Researcher: The target is a DUF2922 domain-containing protein from Bacillales, possibly one domain of it: MAKTLELIFTTTAGKDVTLSVDEPRADVTDAELIAGMQAIITHNVFEVEGSPLGTVKGARVVERNIVEYQV

The starting design is a 76-residue minibinder: STYTVDEVFDIAIEQAEDEEIIADLEEIRKSENIAYAYDEDGNLIMIAGQTSDGKAYIIFVSGDGEIQVDELKISN

Predicted structure:
Amino acid sequence: MAKTLELIFTTTAGKDVTLSVDEPRADVTDAELIAGMQAIITHNVFEVEGSPLGTVKGARVVERNIVEYQV
Amino acid sequence: STYTVDEVFDIAIEQAEDEEIIADLEEIRKSENIAYAYDEDGNLIMIAGQTSDGKAYIIFVSGDGEIQVDELKISN
Repeated sequence: MAKTLELIFTTTAGKDVTLSVDEPRADVTDAELIAGMQAIITHNVFEVEGSPLGTVKGARVVERNIVEYQV
Repeated sequence: STYTVDEVFDIAIEQAEDEEIIADLEEIRKSENIAYAYDEDGNLIMIAGQTSDGKAYIIFVSGDGEIQVDELKISN
């Protein structure tokens, strides 16, 4: 099973940007994610297409399960 | 127990087995553009930064002091 943590921001230019972490720790808390995402914005550490990240839009874990069939 | 930012980088670099990750962490460490997050007790829990070629990294520090480095995928 492959899990991906998606951290979703909106840039100051109004574009949605997703930062993805593969195989996140199971014990990452909501409080840690909120603090981390806000610090990323406050310190202005990432630019995407020349625009810094401006707001937190959300966070989610996406899980993919693949069943292969012999054809 | 609380690690400083420099201590977290020291441990993260010592743990890394990939020369490219080591070089990227050293570049981020020297940059002035680093994000740090702390919990309510003042413990450092996260560091984030980006290399000049646009690779993004996040370093998590668990309550037990375990350090995990992940390269972030950026999509829009």

What does the site look like?

Modeller: All the structures and binding effects here are predicted, not measured. The target offers a helix carrying Ala39, Ile40 and His43, a loop with Val45, Phe46 and Val48, and a strand from Asp16 to Asp22. Binder Ala35, Met46 and Ala48 face the helix and loop. Binder Lys73 and Ser75 pair with the strand through backbone hydrogen bonds, while Leu72 and Ile74 rest against target Leu19.

Researcher: What happens with valine in place of Ala35 and phenylalanine in place of Ser62 in the binder?

Modeller: The modelled interaction gets weaker. Val35 keeps alanine's partners, and Phe62 reaches target Val28 as well as Arg25. However, binder Asn33 loses target Val45, and binder Tyr36 loses target His43. Added bulk at either position may shift the fit.

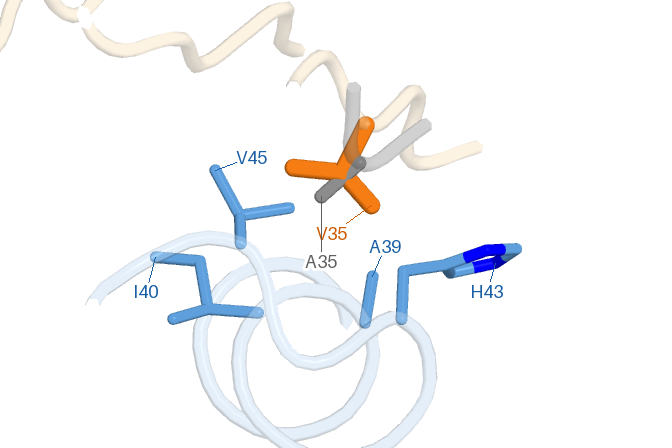
Valine (orange) in place of binder Ala35 (gray), with target Ala39, Ile40, His43 and Val45 (blue). These views use one predicted model apiece and draw its polar contacts as dashes; the description keeps to bonds found in a majority of the models.

Researcher: And leucine in place of Gly49, in the binder's second strand?

Modeller: Predicted binding is essentially unchanged. Glycine only grazes target Phe46, whereas leucine meets target Val45. Binder Asn33 trades its Val45 contacts for a hydrogen bond to the backbone of target His43, so gains and losses may cancel.

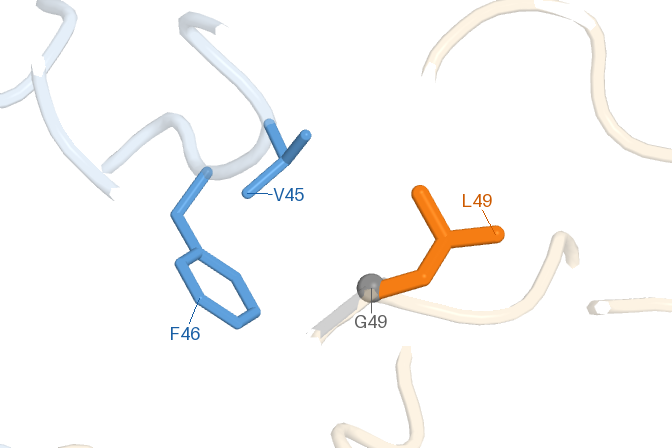
Leucine in place of Gly49, with target Val45 and Phe46.

Researcher: What about tyrosine in place of Ala35, with glutamate in place of Ser62?

Modeller: This variant is predicted to bind more weakly. Glu62 forms a salt bridge with target Arg25, but Tyr35 loses alanine's contacts with target Ala39 and Ile40. The ring may be too large to sit against the helix, though the pair's effects are not separated.

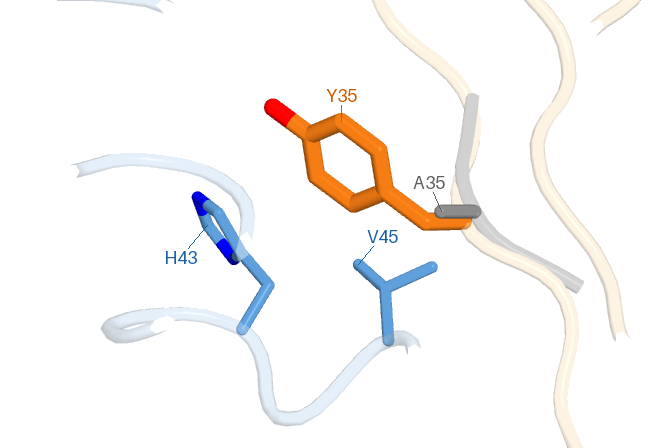
Tyrosine in place of Ala35, with target His43 and Val45 and the old binder overlaid on the new pose.

Researcher: Methionine in place of Ala35, and tyrosine in place of Asn76?

Modeller: Together they are predicted to impair binding severely. Originally Ala35 lies against the target helix, and Asn76 touches target Val17 and hydrogen-bonds to Glu49. The variant has no reliable placement, so contacts cannot explain the loss.

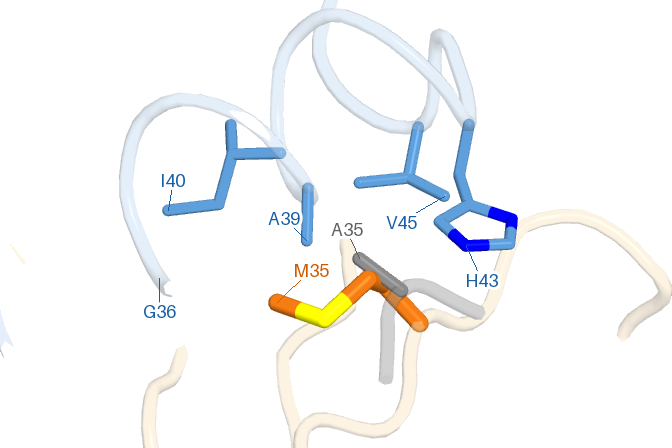
Methionine in place of Ala35, with target Ala39, Ile40, His43 and Val45.

Researcher: What does asparagine in place of Ser75 do?

Modeller: The modelled interaction stays about as strong. Either residue bonds to target Thr18 through the backbone, which probably explains the tolerance. The starting design remains the best so far.

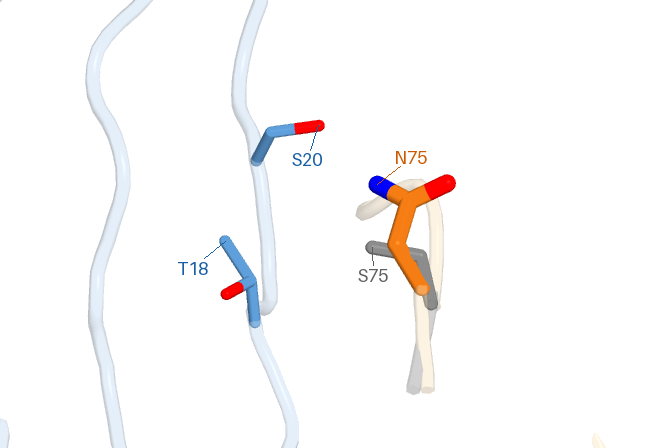
Asparagine in place of Ser75, with target Thr18 and Ser20.

Researcher: How about alanine in place of Gly49 and leucine in place of Lys73?

Modeller: Predicted binding weakens. Ala49 still only brushes target Phe46. Leu73 keeps the backbone bond to target Ser20 but, being uncharged, gives up the salt bridge to Asp22. Binder Tyr36 also loses target His43, and the cause is not isolated.

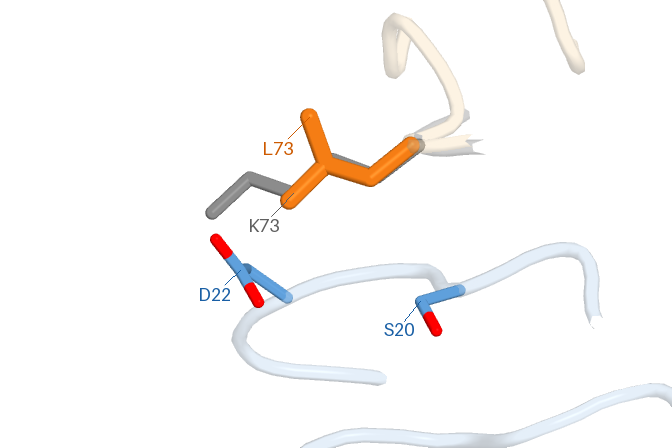
Leucine in place of Lys73, with target Ser20 and Asp22.

Researcher: And leucine in place of both Ala48 and Ile74?

Modeller: That is predicted to impair binding. Leu74 retains target Leu19 and Val48, while Leu48 keeps target Ile40 but loses Phe46. Binder Leu72 loses that ring too, suggesting a disturbed fit around it.

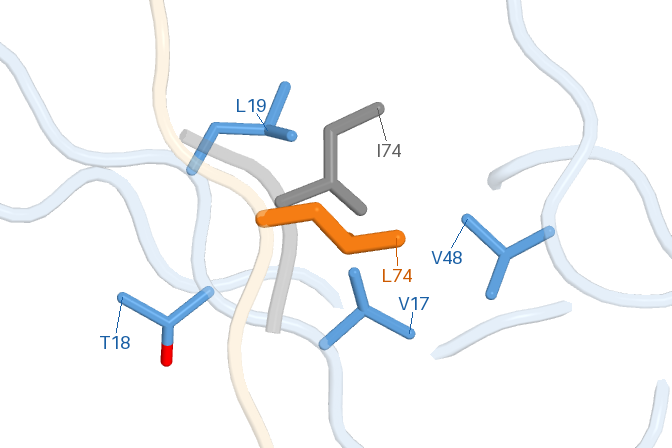
Leucine in place of Ile74, with target Val17, Thr18, Leu19 and Val48.

Researcher: What about glutamate in place of Lys73?

Modeller: It makes no appreciable difference to predicted binding. The backbone bond to target Ser20 survives, and the salt bridge to Asp22 goes. That bridge therefore looks dispensable, and its loss alone is unlikely to explain the Leu73 variant.

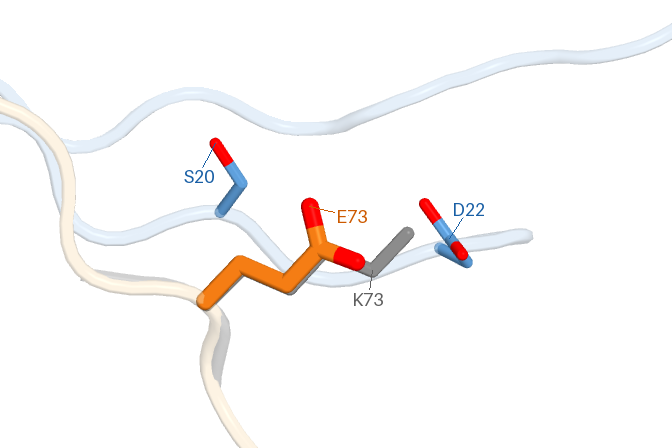
Glutamate in place of Lys73, with target Ser20 and Asp22.

Researcher: Isoleucine in place of Leu72, with glutamine in place of Asn76?

Modeller: The modelled interaction gets much stronger. Ile72, in the loop before the binder's pairing strand, keeps target Leu19 and Phe46 and adds Ser20 and Val21. Gln76 keeps target Val17 and gains Val48, though the hydrogen bond to Glu49 goes. Isoleucine's different branching and glutamine's longer reach may both help cover this largely nonpolar surface. Both carry forward in the best design so far.

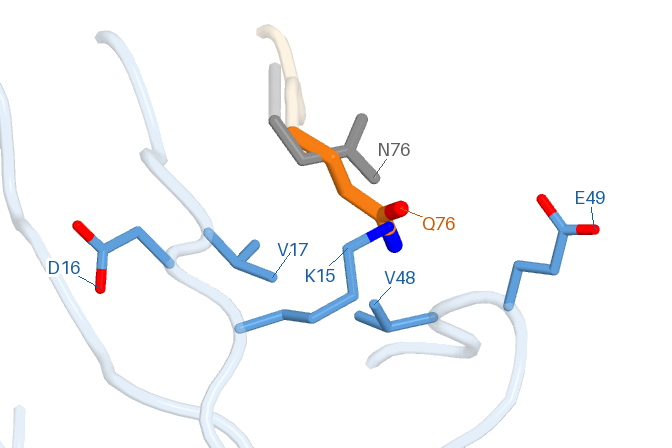
Glutamine in place of Asn76, with target Val17, Val48 and Glu49.

Researcher: From there, what about lysine in place of Asp64 and threonine in place of Ser75?

Modeller: This variant is predicted to bind more tightly, and both substitutions are kept. Loop position 64 has no lasting target contact either way, and Thr75 makes the same backbone bond to target Thr18. Binder Gln76 gains a hydrogen bond to the backbone of target Glu49. Threonine may steady the strand, or lysine may suit the acidic site, but neither is tested alone.

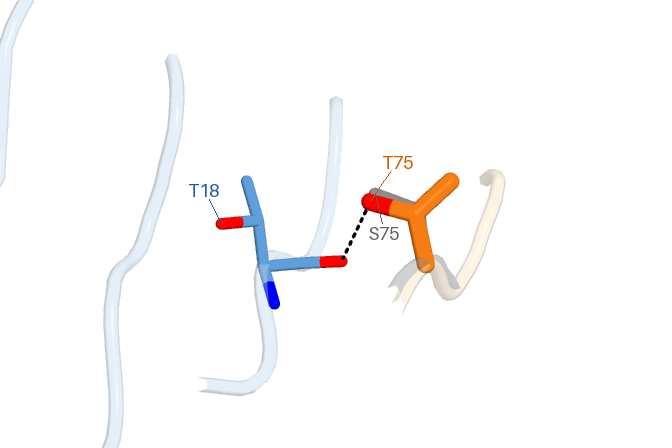
Threonine in place of Ser75, with target Thr18.

Researcher: Leucine in place of Ile45, and glutamine in place of Ile74?

Modeller: Predicted binding is far weaker. Beforehand, Ile45 touches target Glu32, and Ile74 lies against target Leu19 and Phe46. No dependable arrangement emerges afterwards, so a mismatch between polar glutamine and that hydrophobic patch is only a possibility.

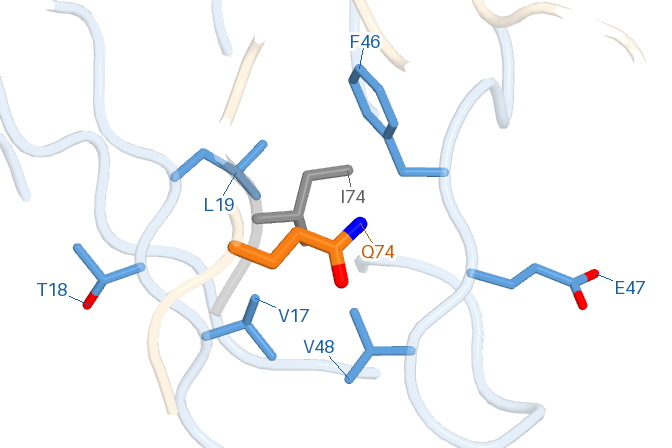
Glutamine in place of Ile74, with target Leu19, Phe46 and Val48.

Researcher: What comes of alanine in place of Ile34 and phenylalanine in place of Ile72?

Modeller: The modelled interaction gets weaker. Ile34 hardly reaches the target, while Ala34 bonds through its backbone to target His43. Phe72 keeps isoleucine's partners and adds target Leu7. Yet binder Asn33 loses target Asn44 and Val45, and binder Phe60 loses target Val21, so the new contacts may cost others nearby.

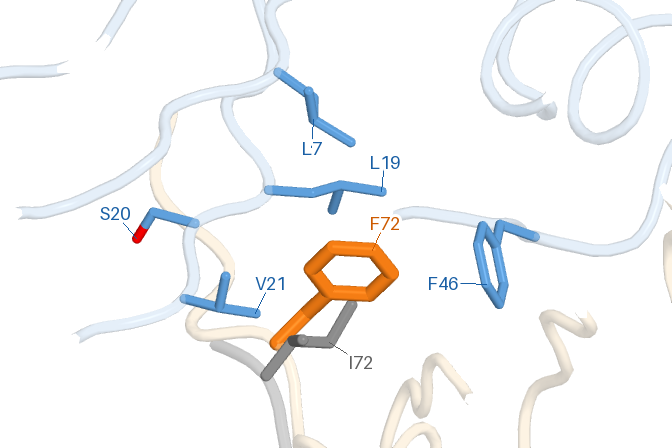
Phenylalanine in place of Ile72, with target Leu7, Leu19, Val21 and Phe46.

Researcher: And valine in place of Ala48, with tryptophan in place of Ile72?

Modeller: The pair is predicted to impair binding greatly. Both original residues touch target Phe46, so enlarging them could crowd it. The variant's position is too uncertain to confirm that.

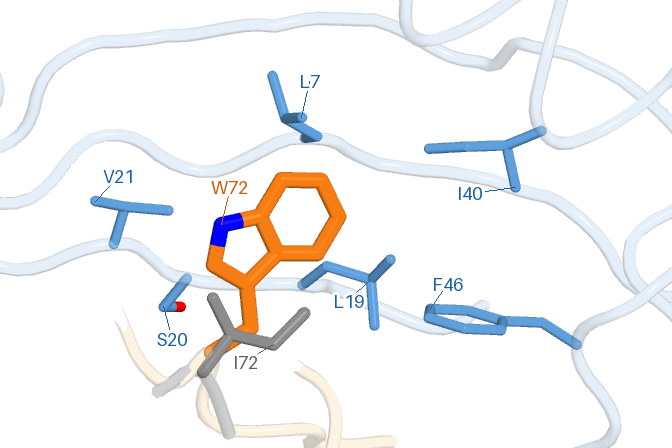
Tryptophan in place of Ile72, with target Leu19, Val21, Ile40 and Phe46.

Researcher: Glutamate in place of Gln68, and leucine in place of Ile74?

Modeller: This variant is predicted to bind much more weakly. Position 68 exchanges a hydrogen bond to the backbone of target Glu23 for a salt bridge with Arg25. Leu74 keeps target Leu19 but loses Phe46. Both variants with Leu74 fare worse, hinting that shape matters there, although each carries another substitution.

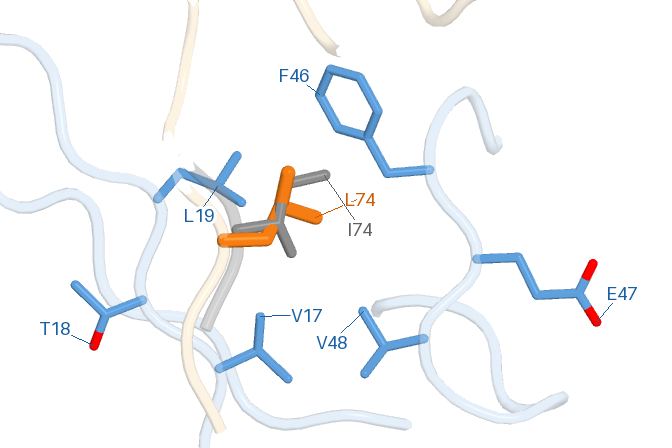
Leucine in place of Ile74, with target Leu19, Phe46 and Val48.

Researcher: What about asparagine in place of Asp70, in the binder's fourth strand?

Modeller: It is predicted to improve binding. Asn70 keeps the contact with target Val21 and adds a hydrogen bond to the backbone of Asp22. The amide can donate a hydrogen bond, unlike charged aspartate, and it removes a negative charge near acidic target residues. Either could explain the gain, and Asn70 joins the best design so far.

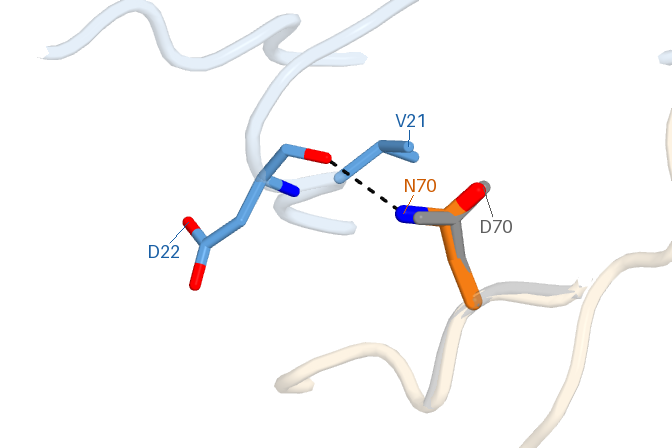
Asparagine in place of Asp70, with target Val21 and Asp22.

Researcher: Asparagine in place of Phe60, with alanine in place of Gln76?

Modeller: The modelled interaction weakens. Position 60 trades nonpolar contact with target Val21 for a hydrogen bond to Arg25. Ala76 touches target Lys15 instead of Val17, Val48 and Glu49. The smaller side chains probably cover less of the site.

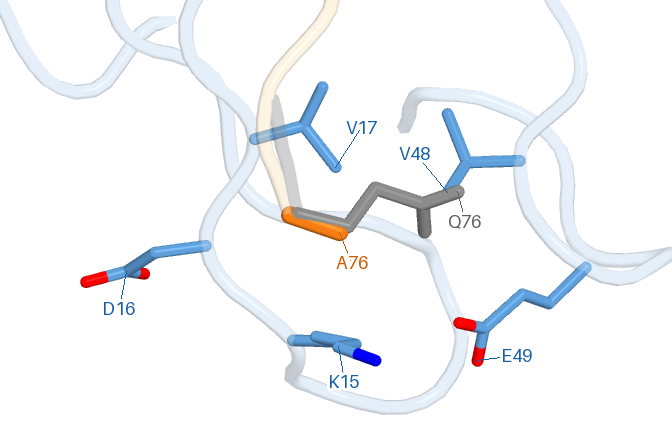
Alanine in place of Gln76, with target Lys15, Val17, Val48 and Glu49.

Researcher: And lysine in place of Ile74?

Modeller: Binding is predicted to be far weaker. Lysine still touches target Leu19 and Phe46, but binder Phe60 loses target Val21, and binder Glu66 comes near the like-charged target Asp27. This single substitution shows that position 74 matters, probably because a charge is costly against a hydrophobic patch.

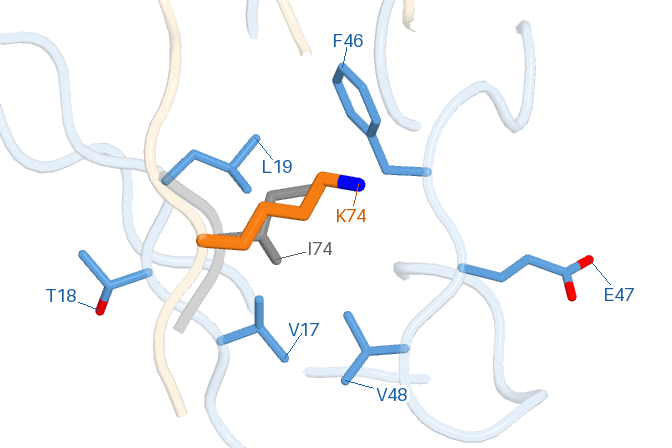
Lysine in place of Ile74, with target Leu19, Phe46 and Val48.

Researcher: What about lysine in place of Ile72 and asparagine in place of Thr75?

Modeller: The modelled interaction gets much weaker. Lys72 gains a salt bridge to target Asp22 but abandons Leu19 and Phe46, and the binder strand loses its backbone pairing with target Thr18 and Ser20. Asn75 is tolerated in the starting design, making lysine the likelier cause.

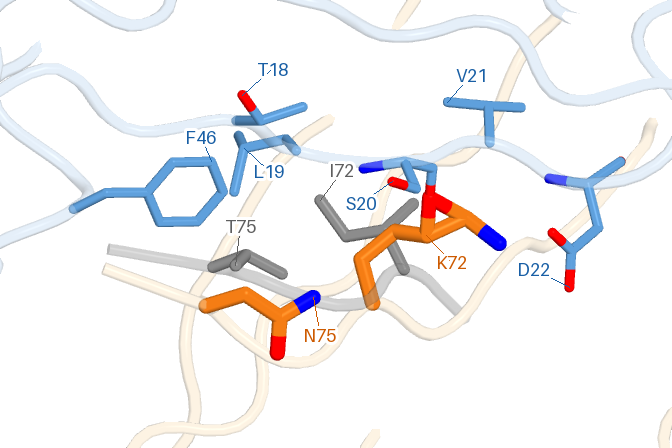
Lysine in place of Ile72 and asparagine in place of Thr75, with target Thr18 through Asp22 and Phe46.

Researcher: Leucine in place of Asn70, with phenylalanine in place of Ile72?

Modeller: That is predicted to impair binding sharply. Leu70 still touches target Val21 but cannot make the hydrogen bond to Asp22. Phe72 reaches target Leu5 and Leu7 while losing Phe46, and binder Phe60, Ser62 and Gln68 all lose contacts. The ring may again be displacing its neighbours, though Leu70 could contribute.

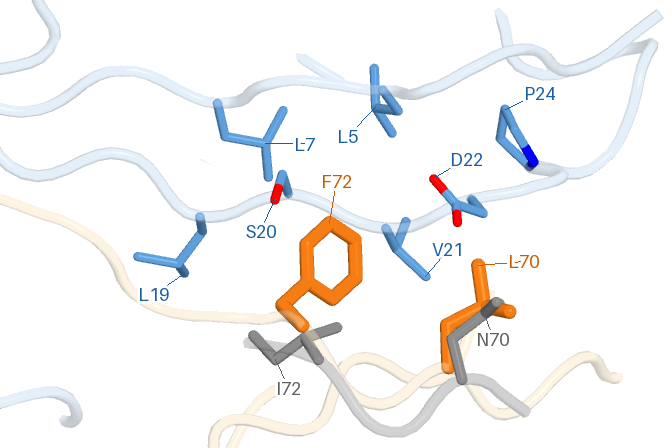
Leucine in place of Asn70 and phenylalanine in place of Ile72, with target Leu5, Leu7, Val21 and Asp22.

Researcher: Which design is best overall?

Modeller: The one carrying Lys64, Asn70, Ile72, Thr75 and Gln76: STYTVDEVFDIAIEQAEDEEIIADLEEIRKSENIAYAYDEDGNLIMIAGQTSDGKAYIIFVSGKGEIQVNEIKITQ

It is predicted to bind far more tightly than the starting design, and its modelled interface is confident.

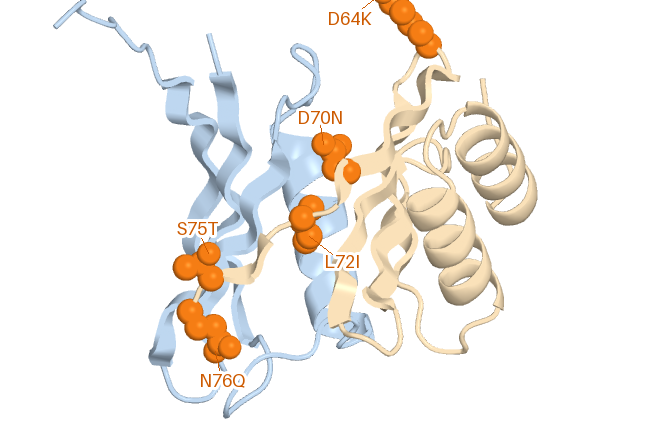
The final complex, with the target pale blue, the binder pale orange and the changed side chains as orange spheres.

Researcher: So what does this target want from a binder?

Modeller: The predictions favor isoleucine at binder positions 72 and 74, covering target Leu19 and Phe46, with positions 73 and 75 pairing through the backbone to target Ser20 and Thr18. Around that core they favor amides that reach the target backbone, Asn70 to Asp22 and Gln76 to Glu49, and binder Phe60 against target Val21. Small residues appear to suit binder positions 35 and 48, although that evidence, like much of the rest, comes from paired substitutions.

They argue against polar or charged side chains at 72 and 74, aromatic rings at 72, and giving up hydrophobic contact or backbone hydrogen bonds to gain a salt bridge.